Single-residue changes in a nanobody designed against a Bacillus YbaB/EbfC protein

The starting design is a 115-residue nanobody (VHH) that sits against a largely helical surface of its target, a YbaB/EbfC family nucleoid-associated protein from Bacillus. All structures and binding outcomes here are computed predictions rather than measurements.

Target sequence: MNESRFEKLRSDVFSYFNNEEFEPIEVTEKELVTLTIDENFQVKNLSIQANTNSFDIYQLEKGLIVAFNKAVQKVADLHGKRLSETILKNRSN

Starting design: QVQLQESGGGLVQAGGSLRLSCAVSGILFSVLMMYWYRQAPGKQRELVAIIDPLGNAAYADSAKGRFTISRDNTKNTVYLQMDNLKPEDTAVYYCNALGRSGEYWGQGTQVTVSS

The predicted pose of the binder on its target:
Amino acid sequence: MNESRFEKLRSDVFSYFNNEEFEPIEVTEKELVTLTIDENFQVKNLSIQANTNSFDIYQLEKGLIVAFNKAVQKVADLHGKRLSETILKNRSN
Amino acid sequence: QVQLQESGGGLVQAGGSLRLSCAVSGILFSVLMMYWYRQAPGKQRELVAIIDPLGNAAYADSAKGRFTISRDNTKNTVYLQMDNLKPEDTAVYYCNALGRSGEYWGQGTQVTVSS
Repeated sequence: MNESRFEKLRSDVFSYFNNEEFEPIEVTEKELVTLTIDENFQVKNLSIQANTNSFDIYQLEKGLIVAFNKAVQKVADLHGKRLSETILKNRSN
Repeated sequence: QVQLQESGGGLVQAGGSLRLSCAVSGILFSVLMMYWYRQAPGKQRELVAIIDPLGNAAYADSAKGRFTISRDNTKNTVYLQMDNLKPEDTAVYYCNALGRSGEYWGQGTQVTVSS
């Protein structure tokens, strides 16, 4: 790969990070916790489906941890996929 | 805060091999574009290899067939396996990360290939 192709790839990566937006991602854990997270790893909404007569704080805490970790991983995976598509798109030139 | 630490450099005979490592901390590694650069005395810094978050790689012509970039997202580490080393590969090798929050550089590790 010559220097001008490297500079284009690097420029495309900068452009990706400066411009990429996607629909907020929704994660639901065990019908208890639902959250949405955006391309900047910001949680936009959190909803808890707790039964007021039989609330289990430990199950809620565990569900929150799982939901946040899943949401972060999903955003990371989408960025990884889109970055790889950007590189593959430019290889044919 | 964000740290890129290269290791694995040293002195090796021509035809030998080295594996460089770059450990990344203080930032989410799995979304980073990772690069290896090198700079030989009296020369401009040049790109050696690129690896994306999914492990797809691209190489400079001088590195193709001899060098392999890889990453382990569970260890927050990028590697450069350098085989069939030549005196012309003598340089300081730099790790570089490009992500959403900016660009980061390591301090470099010296690779010296003797004839």

Numbering is sequential along each chain, not by an antibody scheme. In CDR1, Leu28 rests on target Phe41, Val31 on target Ala76, and Met33 on target Val13 and Leu83. CDR2 follows the target helix from Gly80 to Ser84, while binder Leu47, Ile50 and Ala60 gather around target Phe6. Target Arg10 takes hydrogen bonds from binder Tyr37 and Asn96 and forms a salt bridge with binder Glu103. In CDR3, Leu98 covers target Val13 and Phe14, and Arg100 reaches target Phe17 and Asn40.

If aspartate 52 in CDR2 is changed to tyrosine, predicted binding falls sharply. Asp52 lies against target Ser84 and hydrogen bonds to it, whereas the variant cannot be placed reliably on the target. A short polar group probably suits this close approach to the helix better than a bulky ring.

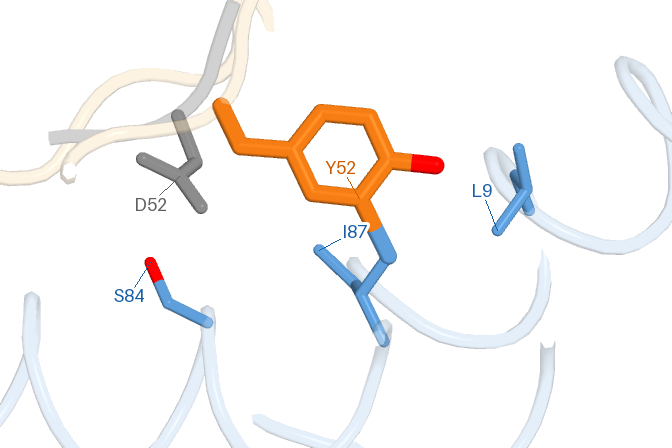
Aspartate 52 (gray) to tyrosine (orange), with target Leu9, Ser84 and Ile87 in blue. In every panel, a dashed line is a polar contact in that particular model; the text counts only contacts that most of the models share.

With the starting design as the baseline, glycine 99 to tryptophan leaves predicted affinity about level. This CDR3 glycine only grazes target Phe17, while the indole lies against target Phe17, Phe41 and His79. The added aromatic contact brings no clear benefit, and glycine stays.

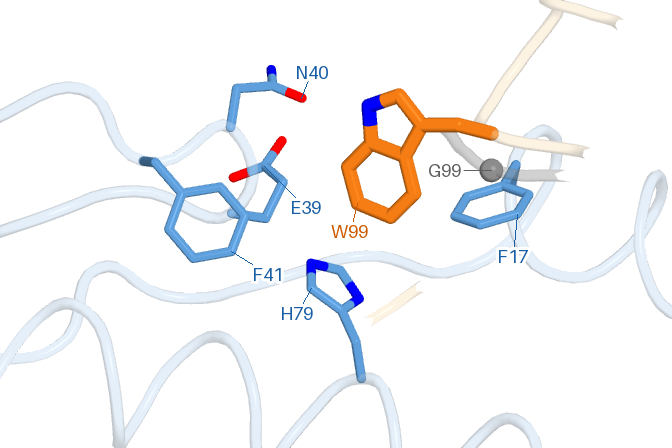
Glycine 99 to tryptophan, with target Phe17, Glu39, Asn40, Phe41 and His79.

Introduced into CDR1, valine 31 to glutamine is a large improvement for predicted binding. Both side chains rest on target Ala76, and the differences appear around them. Binder Leu28 gains contact with target Val72 and Ala76, and binder Ser30 gains a hydrogen bond to target Gln73. In CDR2, Leu54 loses contact with target Gly80, and Asn56 its hydrogen bond to target Ser84. The longer side chain may let CDR1 settle more favorably along the helix. This variant becomes the best design so far, and Gln31 is carried forward.

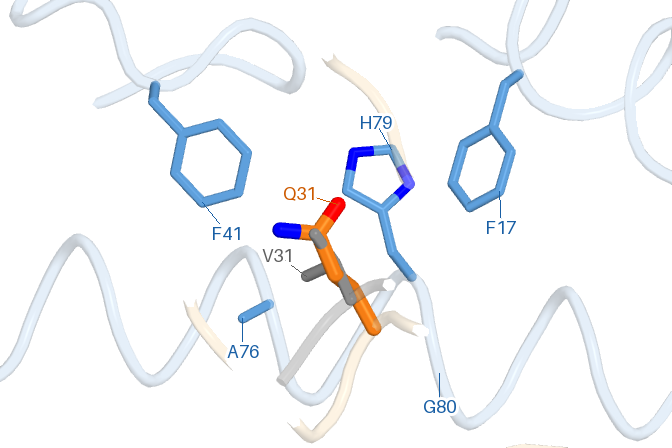
Valine 31 to glutamine, with target Phe17, Phe41, Ala76, His79 and Gly80.

Alanine 57 to serine, set against the best design so far, is a tie in predicted binding. The CDR2 alanine has only a glancing contact with target Asn93, and the serine forms a backbone hydrogen bond to target Arg91. That bond, near the end of the target chain, appears to add little, and the change is dropped.

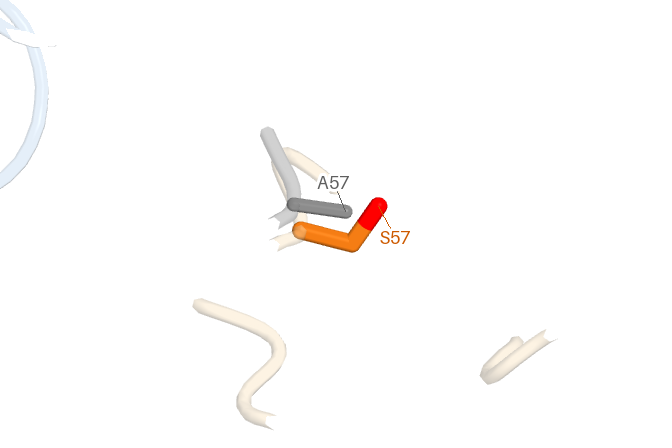
Alanine 57 to serine, with no target residue close enough to be drawn.

If leucine 28 is changed to isoleucine, binding is expected to stay flat. Leucine touches target Phe41, Val72 and Ala76, and its isomer trades Phe41 for Gln73 while keeping the others. The two seem to offer comparable nonpolar cover, and leucine remains.

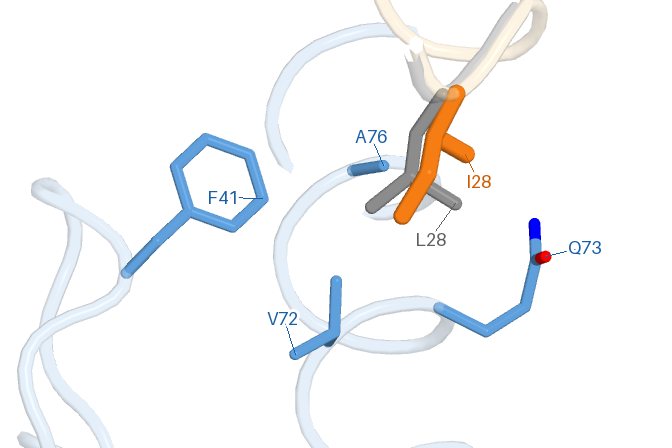
Leucine 28 to isoleucine, with target Phe41, Val72, Gln73 and Ala76.

Relative to the best design so far, leucine 54 to tyrosine keeps modelled affinity near baseline. Either residue lies on target Ser84 and makes a backbone hydrogen bond to it, and the ring also reaches target Lys81. A backbone bond needs no particular side chain, which may explain the tolerance at this CDR2 position. The change is not kept.

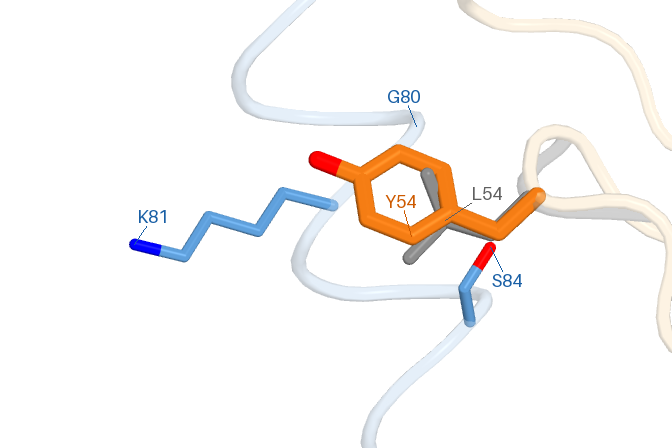
Leucine 54 to tyrosine, with target Gly80, Lys81 and Ser84.

In the same loop, asparagine 56 to phenylalanine is a neutral change for predicted binding. Both residues lean on target Leu88. Although a phenyl ring is the more natural partner for leucine, it finds no further target residue, and asparagine is retained.

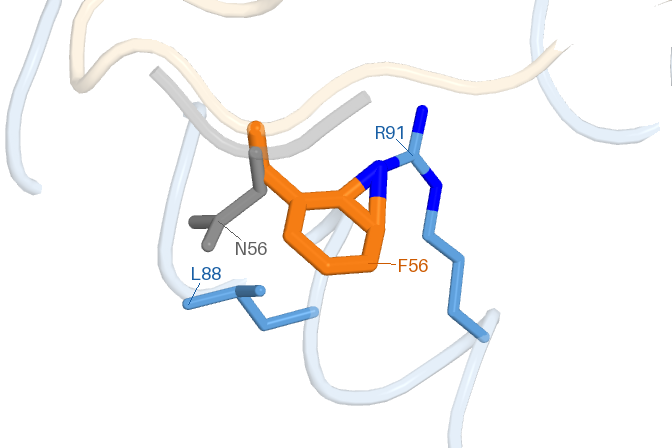
Asparagine 56 to phenylalanine, with target Leu88 and Arg91.

Leucine 98 to tyrosine comes out even with the best design so far in computed binding. The CDR3 leucine contacts target Arg10, Val13 and Phe14, whereas tyrosine contacts Val13, Phe14 and Phe17. Covering the hydrophobic Val13 and Phe14 may be what matters, and both do so. Leucine stays.

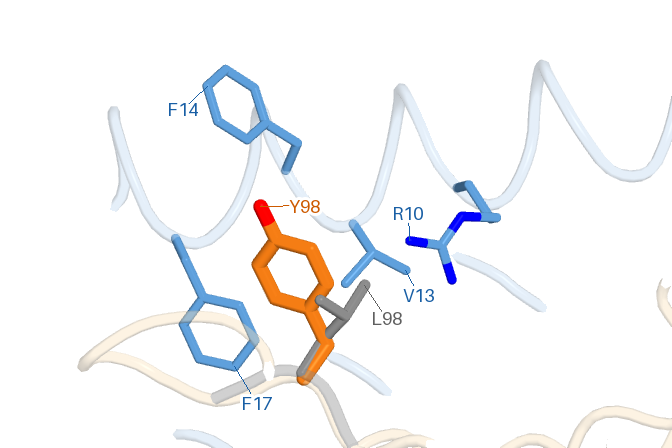
Leucine 98 to tyrosine, with target Arg10, Val13, Phe14 and Phe17.

If proline 53 is changed to valine, predicted binding drops steeply. The proline fits against target Gly80 and Leu83, where the absence of a glycine side chain allows a close approach. With valine, no dependable bound arrangement emerges. Since valine is also small and nonpolar, the loss suggests that the ring's shape or its restraint of CDR2 is important.

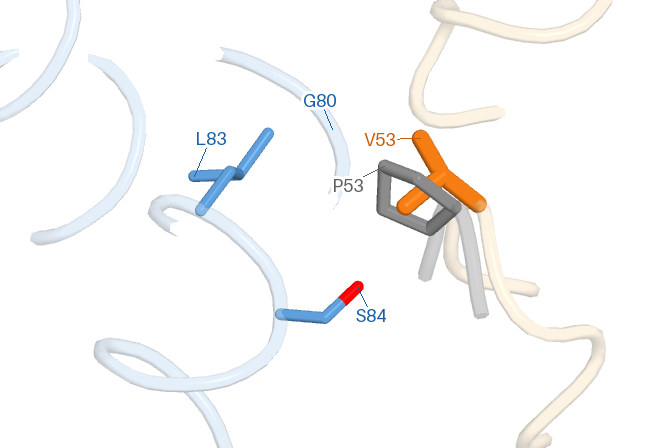
Proline 53 to valine, with target Gly80, Leu83 and Ser84.

With the best design so far as the baseline, glycine 99 to aspartate lowers predicted affinity. Glycine skims target Phe17, and aspartate makes only marginal contact with target Phe14 and Phe17. A carboxylate near these rings may lose some hydration without finding a partner to compensate.

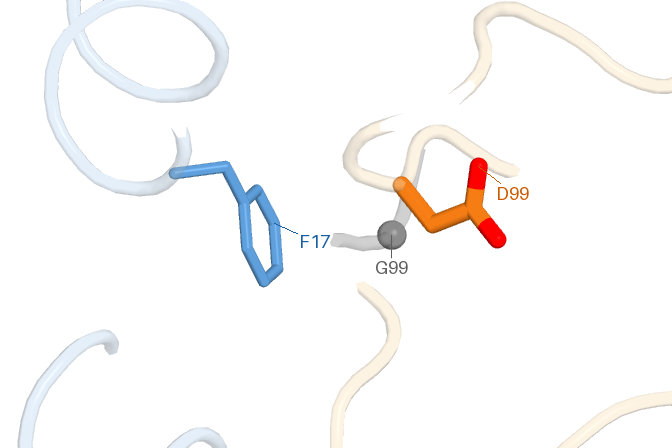
Glycine 99 to aspartate, with target Phe17.

Introduced into this binder, glutamine 31 to threonine is a large setback for modelled binding. Threonine still rests on target Ala76, but binder Ser30 loses its hydrogen bonds to target Gln73 and Asp77, along with its packing against Asp77. Threonine is short and branched like the original valine, and it may likewise seat the loop less well than glutamine.

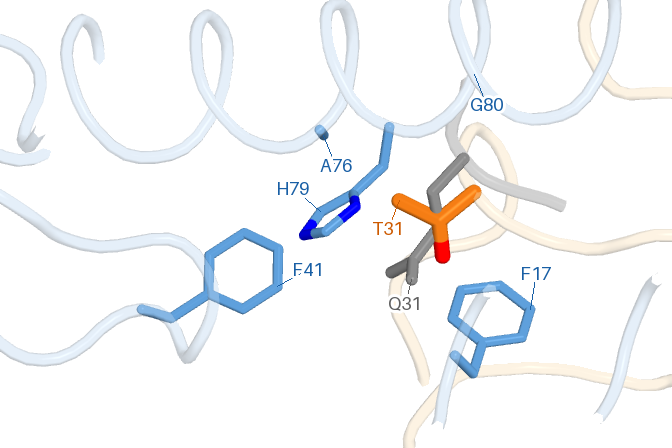
Glutamine 31 to threonine, with target Phe17, Phe41, Ala76, His79 and Gly80.

When leucine 28 to proline is compared with the best design so far, the advantage in predicted binding goes to the variant. Proline keeps the contacts with target Phe41 and Val72 but gives up Ala76. Elsewhere, binder Met33 gains packing against target Leu88 and binder Arg100 against target Asn40, while binder Ser30 loses its packing against target Asp77. The ring may stiffen CDR1 while still covering the nonpolar patch. The design with Pro28 and Gln31 becomes the best so far.

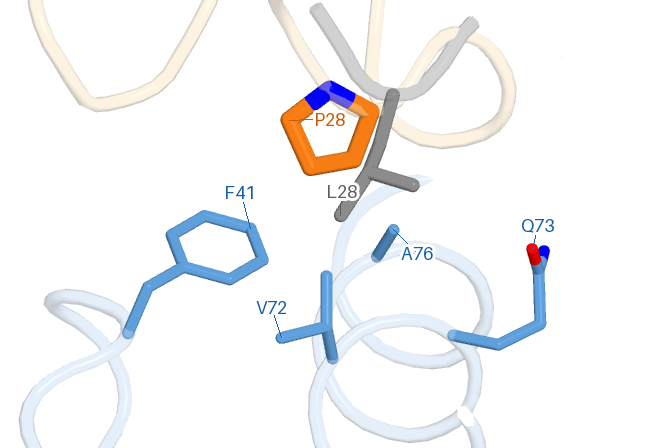
Leucine 28 to proline, with target Phe41, Val72, Gln73 and Ala76.

If tyrosine 35 in CDR1 is changed to lysine, binding is expected to fall a long way. The tyrosine only brushes target Arg10 and Val13, yet the variant has no trustworthy placement on the target. A positive charge near Arg10 may be repulsive, or the ring may be needed to support neighboring binder residues.

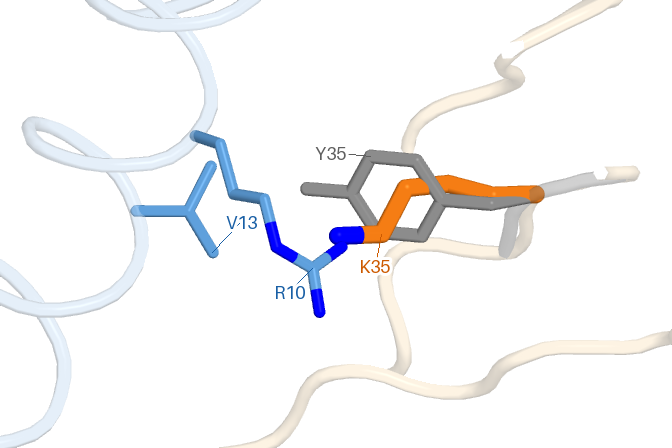
Tyrosine 35 to lysine, laid onto the earlier design's pose, with target Arg10 and Val13.

Against the best design so far, proline 53 to glutamate greatly lowers predicted affinity. The proline's fit on target Gly80 and Leu83 gives way to an uncertain complex. A charge is a poor match for that nonpolar spot, but valine also fares badly, so loss of the proline itself is the simpler inference.

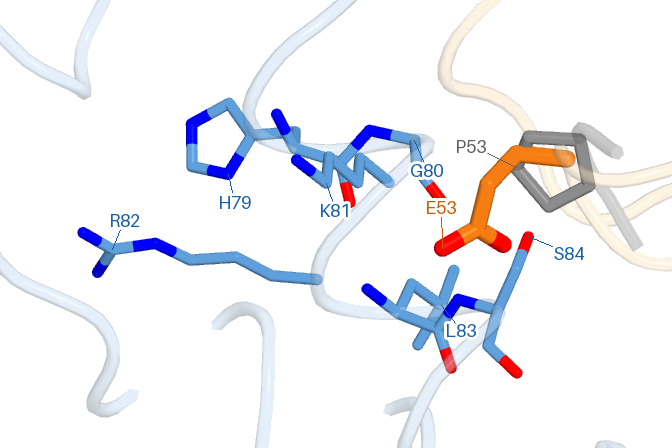
Proline 53 to glutamate, laid onto the earlier design's pose, with target His79 through Ser84.

Introduced into CDR2, alanine 58 to leucine is neutral for computed binding. Alanine scarcely reaches target Met1, Phe6 and Leu88, while leucine makes fuller contact with Met1 and Leu88. Binder Ile50 gains target Leu9, but binder Met33 loses target Leu88. The gains and the loss may offset each other, and alanine is kept.

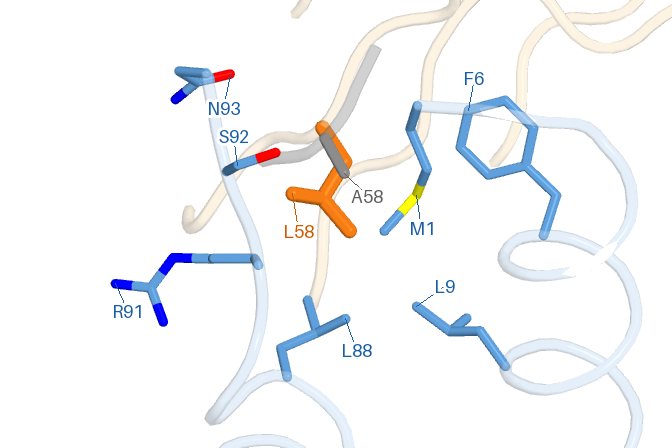
Alanine 58 to leucine, with target residues including Met1, Phe6, Leu9 and Leu88.

Between glycine 99 to tyrosine and the best design so far, predicted binding strongly favors the existing design. Glycine has only slight contact with target Phe17, and the tyrosine variant finds no reliable position on the target. Bulk alone does not explain this, because tryptophan is tolerated in the starting design. The different CDR1 residues may matter, but the contacts do not settle it.

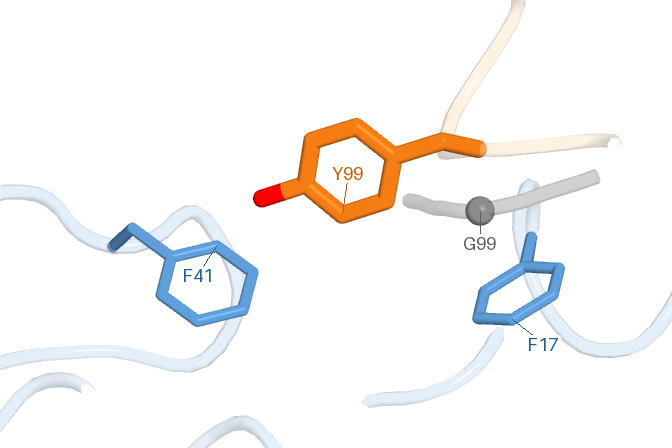
Glycine 99 to tyrosine, laid onto the earlier design's pose, with target Phe17 and Phe41.

If glutamine 31 is changed to asparagine, predicted binding goes down sharply. In the best design so far, glutamine touches target Phe41 as well as Ala76. Asparagine keeps only Ala76, and binder Met33 loses contact with target Leu88. The amide is preserved on a chain one methylene shorter, which points to reach as the important property.

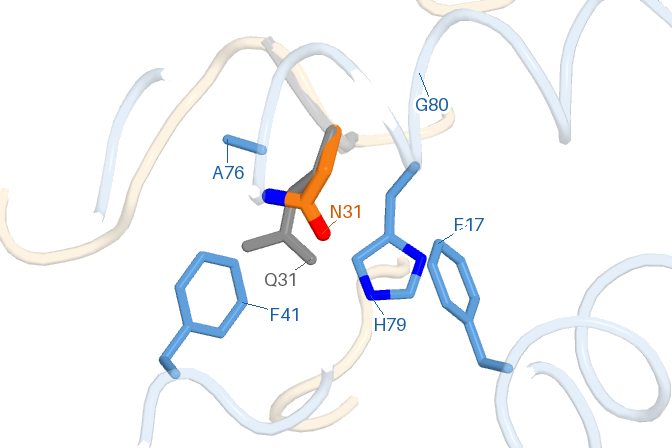
Glutamine 31 to asparagine, with target Phe17, Phe41, Ala76, His79 and Gly80.

With the best design so far as the baseline, aspartate 52 to lysine greatly reduces modelled affinity. The aspartate hydrogen bonds to target Ser84 and lies against Ser84 and Leu88, while the lysine variant yields no convincing complex. Like tyrosine, lysine is much longer than aspartate and probably cannot reproduce its close polar fit.

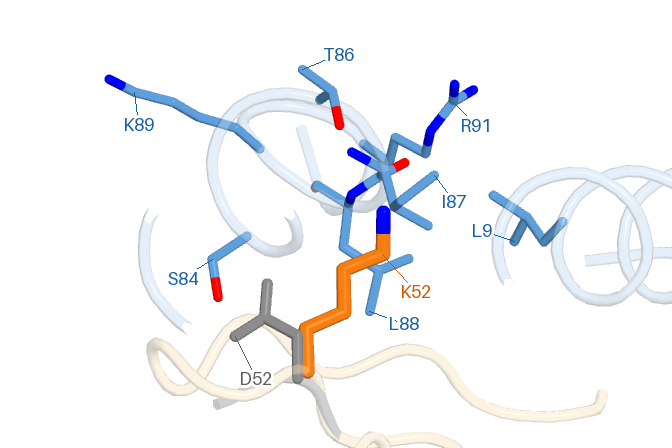
Aspartate 52 to lysine, laid onto the earlier design's pose, with target residues including Leu9, Ser84, Ile87 and Leu88.

Introduced into CDR3, glycine 99 to lysine is a major setback for predicted binding. Glycine sits at the edge of target Phe17, whereas with lysine the binder's position is unresolved. The aromatic surroundings may disfavor either charge, though that leaves the different outcomes for tyrosine and tryptophan unexplained.

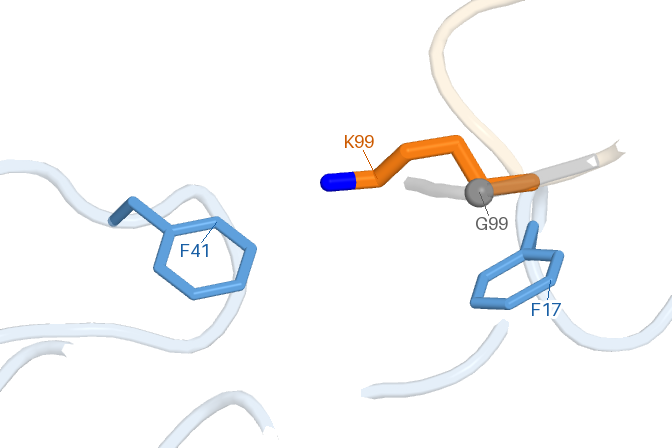
Glycine 99 to lysine, laid onto the earlier design's pose, with target Phe17 and Phe41.

The best design overall combines valine 31 to glutamine with leucine 28 to proline. It is predicted to bind far better than the starting design, and its interface is modelled with confidence.

Final design: QVQLQESGGGLVQAGGSLRLSCAVSGIPFSQLMMYWYRQAPGKQRELVAIIDPLGNAAYADSAKGRFTISRDNTKNTVYLQMDNLKPEDTAVYYCNALGRSGEYWGQGTQVTVSS

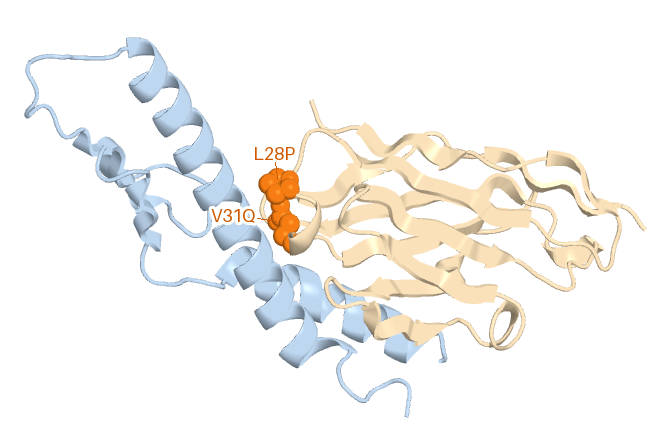
The final complex, with the target in pale blue, the binder in pale orange, and binder Pro28 and Gln31 as orange spheres.

For this target, the predictions favor a CDR1 seated against target Phe41 and the helix from Val72 to Asp77. That means proline at binder position 28 and the reach of glutamine at 31, with Ser30 between them hydrogen bonding to target Gln73 and Asp77. In CDR2 they favor the short, polar Asp52 at target Ser84 and the compact Pro53 on target Gly80 and Leu83. The modelled interface also retains nonpolar cover of target Phe6, Val13 and Phe14, binder Arg100 at target Phe17 and Asn40, and binder Tyr37, Asn96 and Glu103 around target Arg10, although most of these contacts are not tested by a change.

The predictions disfavor shorter residues at binder position 31, long or bulky ones at 52, replacement of Pro53, and lysine in place of Tyr35. Glycine is the safest choice at 99, where aspartate, lysine and tyrosine all lower predicted binding. Binder positions 54, 56, 57, 58 and 98 accept the larger residues tried without a clear predicted gain, so added contact alone is a poor guide to improvement.